Researcher: The target is single-stranded DNA-binding protein from Streptomyces: MALPTITATGNLAADPELRSTANGTAVATFTVACNDNRKNDRGEWEQVGTTWLRCTAWQQRAELVAEQLTKGDTVTITGRLKQDDYEKDGAKHTAYQVDVIEVARPIRPGGSRRSGAAGRTGLSTSSEPWGGPSAPHTQQPPF

The starting nanobody, numbered sequentially, is: DVQLQASGGGSVQAGGSLRLSCVASQNISRFFLLGWYRQVPGSQRERVALIWKGKTYYAGSVEGRFTISRDNAKNSIYLQMNNLKPEDSAVYYCRAGSRSTYWGQGTQVTVSS

Structure prediction before any mutation:
């Protein structure tokens, strides 16, 4: 067993995708965006990068992922990391794939957002002191 | 807070058909995943059929014989089971979920040779 195990927290870039293999095994894939945010000299949070993890879950975990996760959800994953190198438009790229061992929603003071009272929560709040704002909607994983 | 009531089980000879029904206490359009599972004593509950985002998924052992469907107006999930075999005998459970998983109480299907 040579592949490293990682733990990472981030947000789903899109809804999970569920499929079946030829043998009927359920497989779910989802991409986790791990944003690298830092306070600048003015004390404002800014995004300085994003690491994209393409996660795969199998069988019953795949069903639970498809059932319980949607775009934007914050998750913590643990799994085996594999680097996948490819070419696109004549340039070399790297993608990171994770074979999921565990996926969870972290317990956070997320209730600080005004959910439920307004019926619509278009507010973007800086409720995560270590994280800063999420990536723009137009940002997409390279793969 | 979500209740699922399964029905339609019974005894049938091999080659026969049954239709299972599952009525939900809430609007089923809210769920991301709907499904039917089955279990024999001493074994793990296994997937029979699912609906996820308008697409259906079947276990290989039932593909071509079983059809899962839904009726949002009746808050119901169905499993049409054709060409039944003795190995299809089990307690059948319906499932629904979007953040949490909810299960029905089960309905017994018995297929005799």
């Amino acid at each position: 067993m040579a592949l490293p195990t990682i733990t990472a927290t981030g947000n789903l870039a899109a809804d999970p995708e569920l499929r079946s293999t030829a043998n009927g095994t359920a497989v779910a894939t989802f991409t986790v965006a791990c944003n690298d945010n830092r306070k600048n000299d003015r004390g404002e949070w800014e995004q300085v990068g994003t690491t994209w993890l393409r996660c795969t879950a199998w069988q019953q975990r795949a069903e639970l992922v498809a059932e319980q996760l949607t775009k934007g959800d914050t998750v913590t994953i643990t799994g085996r990391l594999k680097q996948d190198d490819y070419e696109k438009d004549g340039a070399k790229h790297t993608a990171y794939q994770v074979d999921v061992i565990e996926v969870a929603r972290p317990i956070r003071p997320g209730g600080s957002r005004r959910s439920g009272a307004a019926g619509r929560t278009g507010l973007s709040t800086s409720s995560e002191p270590w994280g800063g704002p999420s990536a723009p909607h137009t940002q997409q994983p390279p793969f | 807070d979500v209740q699922l009531q399964a029905s339609g089980g019974g005894s049938v000879q091999a080659g026969g058909s049954l239709r299972l029904s599952c009525v939900a206490s809430q609007n089923i359009s809210r769920f991301f995943l709907l499904g039917w599972y089955r279990q024999v004593p001493g074994s793990q509950r296994e997937r029979v059929a699912l609906i996820w985002k308008g697409k259906t998924y079947y276990a290989g052992s039932v593909e071509g014989r079983f059809t899962i469907s839904r009726d949002n107006a009746k808050n119901s999930i169905y499993l049409q089971m054709n060409n039944l075999k003795p190995e299809d005998s089990a307690v059948y459970y319906c499932r629904a979920g979007s953040r949490s998983t909810y299960w029905g109480q089960g309905t017994q299907v018995t297929v005799s040779s």

Modeller: All the structures and binding outcomes here are computed predictions, not measurements.

Researcher: What happens with binder Arg99 to Gly, in CDR3?

Modeller: It ranks far lower than the start. Arg99 forms a salt bridge with target Asp73 and a hydrogen bond to the backbone of target Gln68, though it lies near the target's like-charged Arg105. Glycine removes that side chain and may loosen the loop. No reliable binding arrangement emerges.

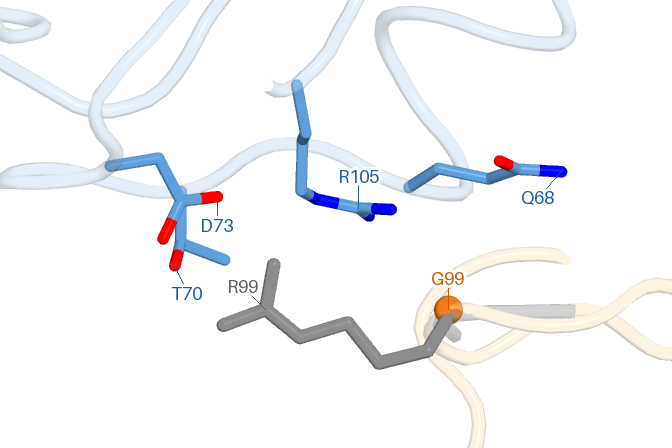
Arg99 to Gly, overlaid on the starting complex, with the old side chain gray, the new residue orange and target Gln68, Asp73 and Arg105 blue. Throughout, dashed lines are the polar contacts of just the one model drawn; some don't hold up in repeat predictions, and the text doesn't count them.

Researcher: How about three CDR3 swaps together: Arg95 to Tyr, Gly97 to Asn and Arg99 to Tyr?

Modeller: The calculation strongly disfavors the combination. Besides Arg99's salt bridge, it gives up those from Arg95 to target Glu63 and Glu67, while Gly97 only grazes Glu67. The new contacts are uncertain, and this variant cannot apportion the blame.

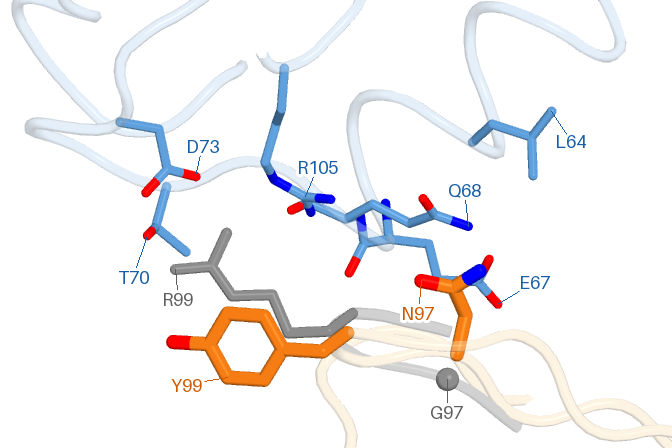
Arg99 to Tyr and Gly97 to Asn, overlaid near target Glu67, Gln68 and Asp73.

Researcher: And Arg99 to Tyr alone?

Modeller: That is predicted to be very harmful, even without the other two swaps. Tyrosine cannot replace the charge pairing with target Asp73, which may matter in this background, but the model cannot place the variant convincingly.

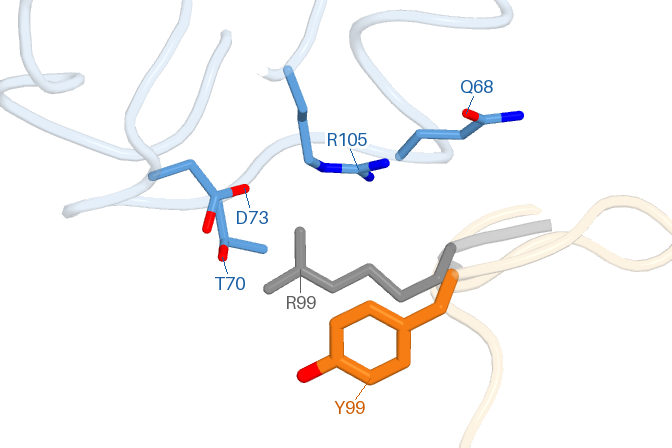
Arg99 to Tyr, overlaid beside target Gln68, Asp73 and Arg105.

Researcher: What about its neighbour, Ser100 to Arg?

Modeller: The modelled interface deteriorates sharply. Serine only brushes target Glu67 and Gln68, so lost contacts don't explain it. Arginine may be too bulky for this part of CDR3, though its position is unresolved.

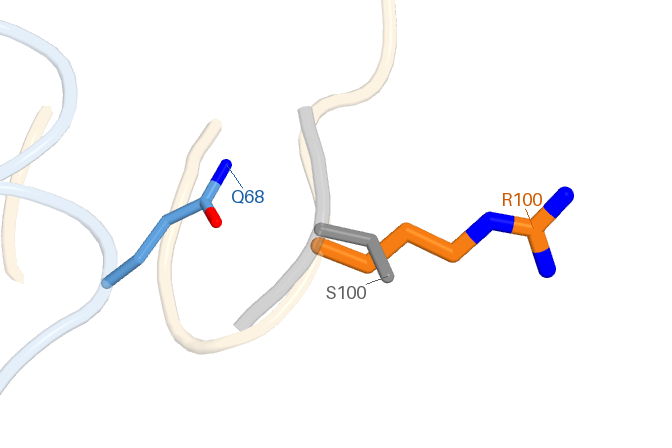
Ser100 to Arg, superimposed beside target Gln68.

Researcher: In CDR2, what does Lys53 to Asn do?

Modeller: It is predicted to destabilize the complex severely. Lysine pairs with target Asp15, and the shorter, neutral asparagine cannot make that salt bridge. The binder loses any dependable placement, suggesting that the pair is an anchor.

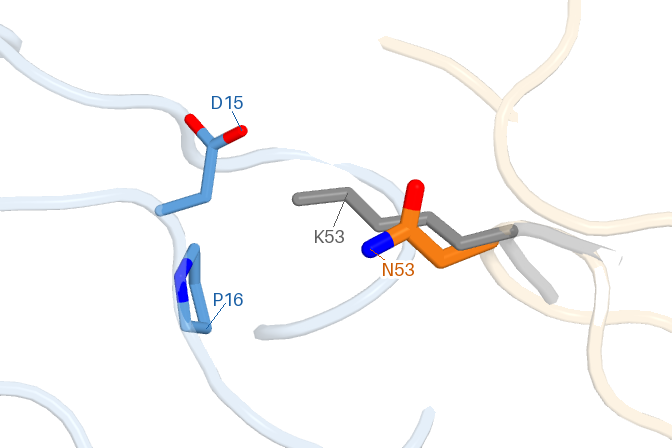
Lys53 to Asn, overlaid near target Asp15 and Pro16.

Researcher: How does Thr101 to His fare in CDR3?

Modeller: It ranks much lower. Threonine rests against target Glu67 and hydrogen bonds to both it and Gln68. Histidine can form hydrogen bonds too, but its ring probably cannot match that compact geometry. Its own contacts remain undetermined.

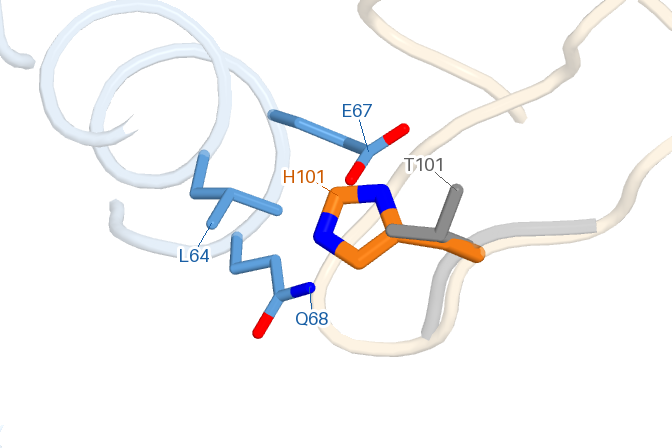
Thr101 to His, superimposed beside target Leu64, Glu67 and Gln68.

Researcher: What about Leu33 to Arg, in CDR1?

Modeller: The calculation heavily disfavors it. Leucine lies against target Glu63 and Glu67. A positive charge might seem suited to those acids, yet no credible complex results. A snug nonpolar fit against their carbon chains may matter more here.

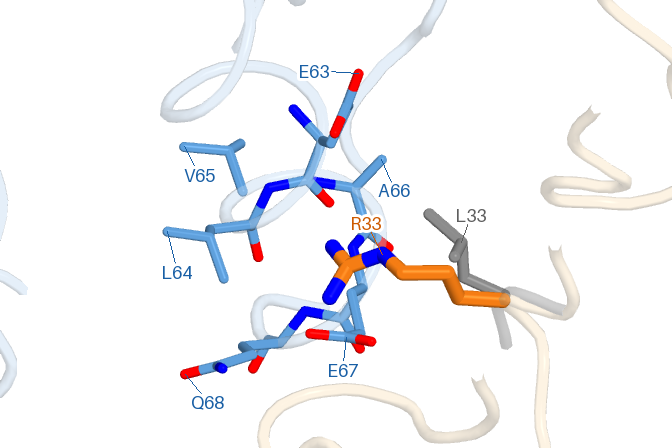
Leu33 to Arg, overlaid along target residues Glu63 through Gln68.

Researcher: And binder Thr101 to Arg?

Modeller: This swap is predicted to be very harmful. It removes the threonine that bonds to target Glu67 and Gln68, and leaves the docking uncertain. A complementary charge apparently cannot compensate for a much longer side chain.

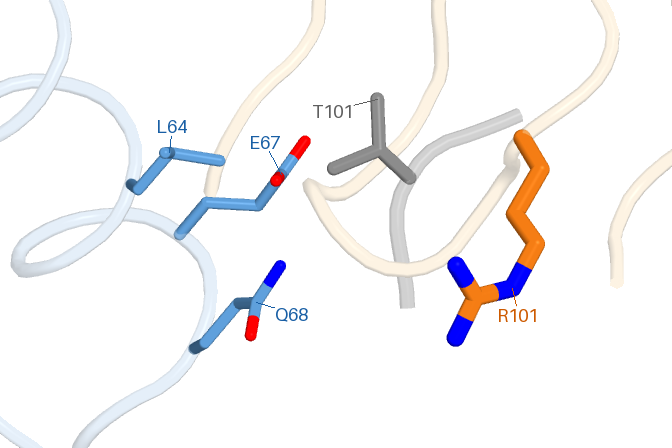
Thr101 to Arg, overlaid near target Leu64, Glu67 and Gln68.

Researcher: What comes of Tyr57 to Gly, in CDR2?

Modeller: It ranks far below the start. Tyrosine lies across Leu18 and Arg19 on a target strand and hydrogen bonds to the backbone of Leu18. Glycine has no side chain to cover that surface, which may be why the model finds no trustworthy fit.

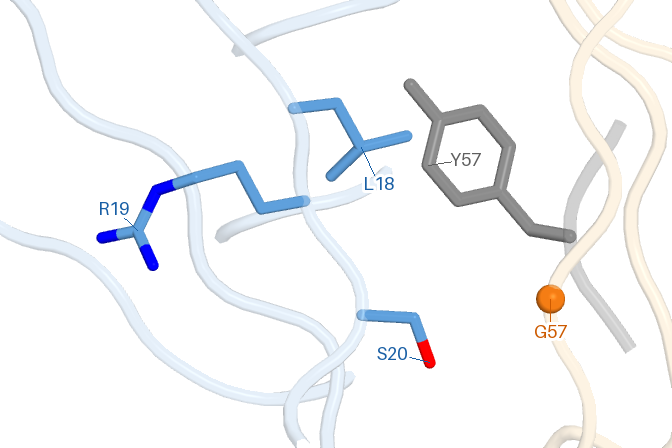
Tyr57 to Gly, shown with target Leu18, Arg19 and Ser20.

Researcher: What does Thr101 to Leu give, back in CDR3?

Modeller: The modelled interface deteriorates badly, with no clear binding mode. Leucine's side chain cannot hydrogen bond to target Glu67 or Gln68. Together with histidine and arginine, it suggests that the position needs something small, and probably polar.

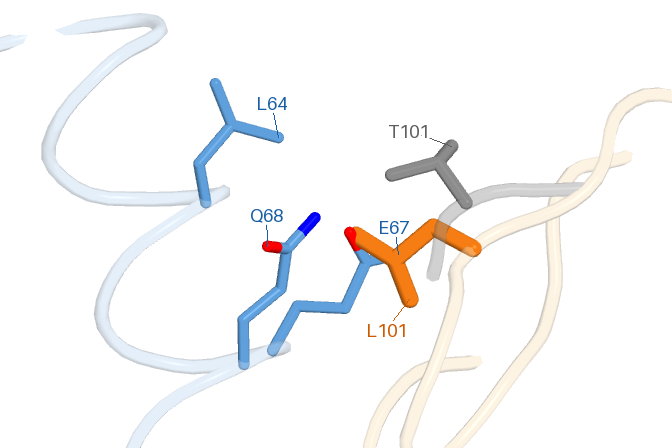
Thr101 to Leu, overlaid beside target Leu64, Glu67 and Gln68.

Researcher: And binder Tyr57 to Phe?

Modeller: It ranks higher and replaces the start as the incumbent, the best design so far. Phenylalanine gives up the hydrogen bond to the backbone of target Leu18 but still rests on Leu18 and Arg19. Nearby, binder Lys55 gains a salt bridge with target Glu17. Covering the strand seems to matter more than bonding to it, and dropping the hydroxyl may let the loop settle differently.

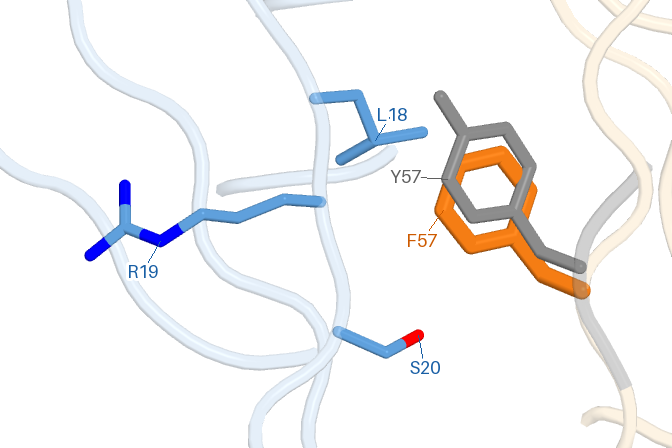
Tyr57 to Phe, beside target Leu18, Arg19 and Ser20.

Researcher: On that incumbent, what about Phe32 to His in CDR1, Phe57 to Ile in CDR2 and Arg99 to Ser in CDR3?

Modeller: The modelled interface improves, and all three swaps carry forward. Phe32 leans on target Glu67 and Thr70; histidine loses the Thr70 contact but keeps Glu67 and adds a hydrogen bond to its backbone, which a phenyl ring cannot offer. Ile57 retains target Leu18 and Arg19 and also reaches Ser20.

Before the swap, binder Arg99 has a backbone-to-backbone hydrogen bond with target Glu67, a hydrogen bond to Thr70 and the salt bridge with Asp73. Serine gives these up and only skims target Gln68, but it also removes the positive charge near target Arg105. This variant alone cannot show which swap earns the gain.

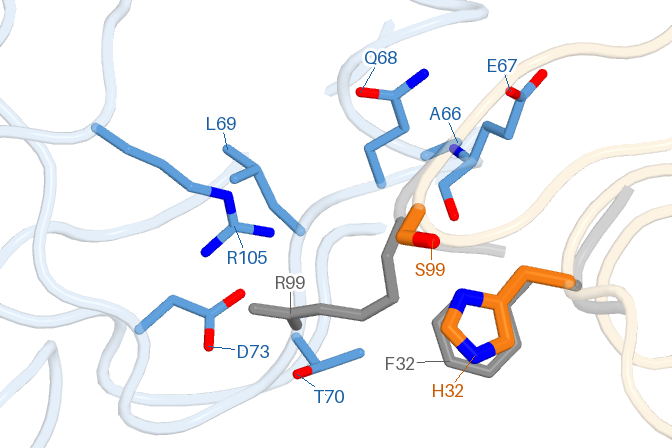
Arg99 to Ser and Phe32 to His, near target Glu67, Gln68, Thr70, Asp73 and Arg105.

Researcher: What if one of those is reversed, with Ile57 to Phe?

Modeller: That is predicted to be harmless but no better, so isoleucine stays. Both side chains cover target Leu18 and Arg19, and losing the Ser20 contact makes little difference. A branched or an aromatic hydrophobic group appears to serve about equally well.

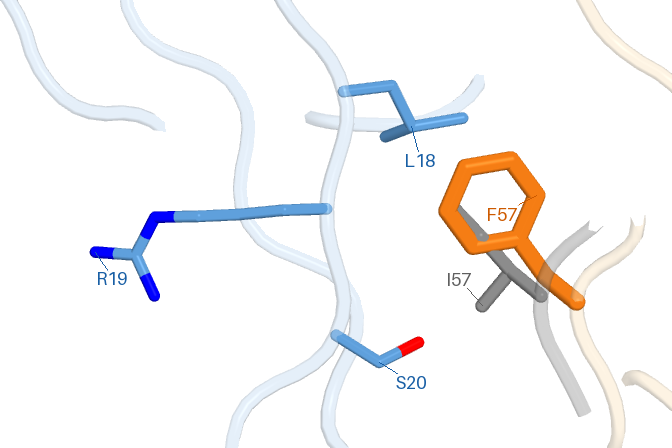
Ile57 to Phe, against target Leu18, Arg19 and Ser20.

Researcher: And binder Ser99 to Arg?

Modeller: The ranking is essentially unchanged, and the incumbent keeps serine. In place of serine's faint touch on target Gln68, arginine sits near target Arg105 without regaining the Asp73 salt bridge. Its value seems to depend on the rest of the binder, since glycine and tyrosine are so costly in the starting design. The two neutral reversals point to His32 as the likeliest source of the triple swap's gain, though no variant tests it alone.

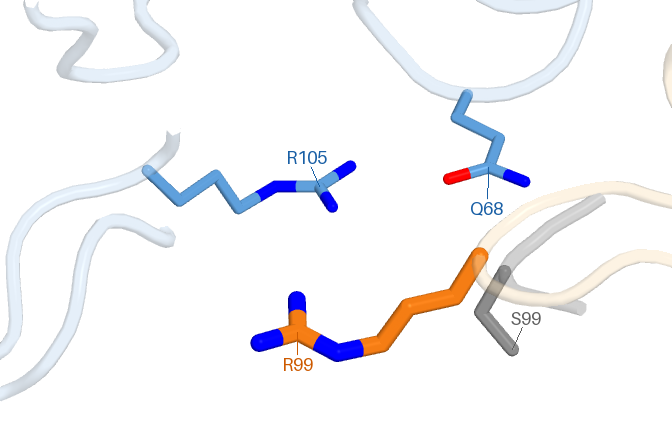
Ser99 to Arg, near target Gln68 and Arg105.

Researcher: How does Trp52 to His fare, in CDR2?

Modeller: The calculation favors it, making this variant the incumbent. Tryptophan spreads over target Pro16, Glu17, Leu18 and Ala66, with a hydrogen bond to the backbone of Ala66. The smaller histidine keeps that bond and the contacts with Leu18 and Ala66, plausibly because it too has a ring nitrogen that can donate a hydrogen bond.

Elsewhere, binder His32 gains contact with target Thr70, while binder Lys55 loses its salt bridge with target Glu17 and binder Thr101 its hydrogen bond to target Gln68. With those losses, the contacts don't readily explain the gain; a smaller ring may simply seat more easily.

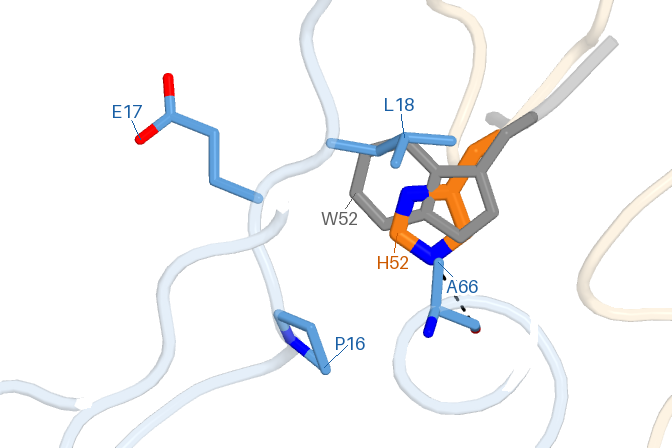
Trp52 to His, among target Pro16, Glu17, Leu18 and Ala66.

Researcher: With His52 in place, what does binder Ile57 to Tyr do?

Modeller: It ranks lower, so the incumbent stands. Tyrosine restores the hydrogen bond to the backbone of target Leu18 and covers Leu18 and Arg19, but loses Ser20. Phenylalanine loses Ser20 without penalty in the earlier background, so the hydroxyl is the likelier liability. Its bond may not repay the cost of shedding water.

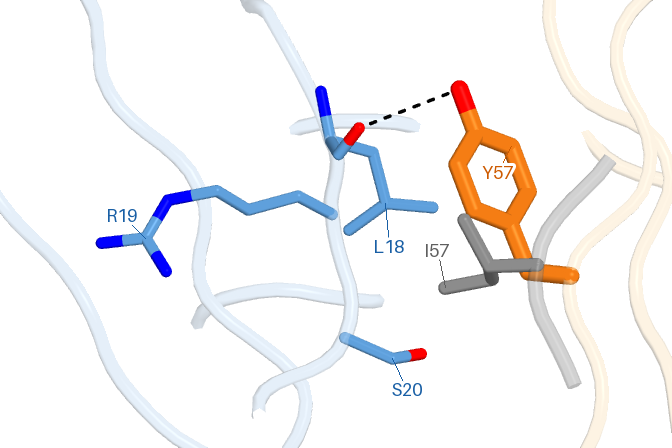
Ile57 to Tyr, alongside target Leu18, Arg19 and Ser20.

Researcher: Which design is best overall?

Modeller: The one carrying Phe32 to His, Trp52 to His, Tyr57 to Ile and Arg99 to Ser. It ranks far higher than the start, and its interface is predicted with confidence.

Its sequence is: DVQLQASGGGSVQAGGSLRLSCVASQNISRFHLLGWYRQVPGSQRERVALIHKGKTIYAGSVEGRFTISRDNAKNSIYLQMNNLKPEDSAVYYCRAGSSSTYWGQGTQVTVSS

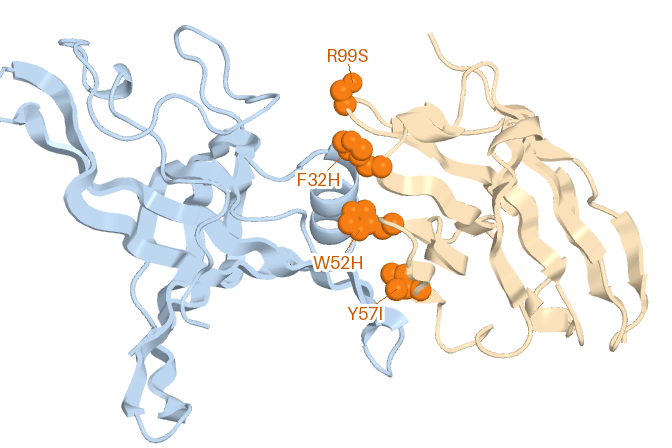
The whole final complex, with the target pale blue, the binder pale orange and the side chains that differ from the start as orange spheres.

Researcher: What does this target want from a binder?

Modeller: The predictions favor a binder that grips the acidic helix around target Glu63 and Glu67 together with the stretch from Asp15 to Ser20. On the helix, binder Arg95 pairs with both glutamates, the nonpolar Leu33 lies against them, and the small, polar Thr101 hydrogen bonds to Glu67. Binder Tyr37 and Leu50 also meet target Glu63, though neither they nor Arg95 are tested individually. At binder position 52, and probably 32, the calculation prefers a compact ring that can hydrogen bond to the helix backbone.

Along the other stretch, it favors a positive side chain at binder position 53 facing target Asp15, and a hydrophobic one at 57, isoleucine or phenylalanine, over target Leu18 and Arg19.

The predictions argue against glycine or tyrosine at binder position 57, asparagine at 53, larger residues at 101, and arginine at 33 or 100, however inviting the nearby acids look. Position 99 accepts serine or arginine in the improved background, while glycine and tyrosine are strongly disfavored in the starting one.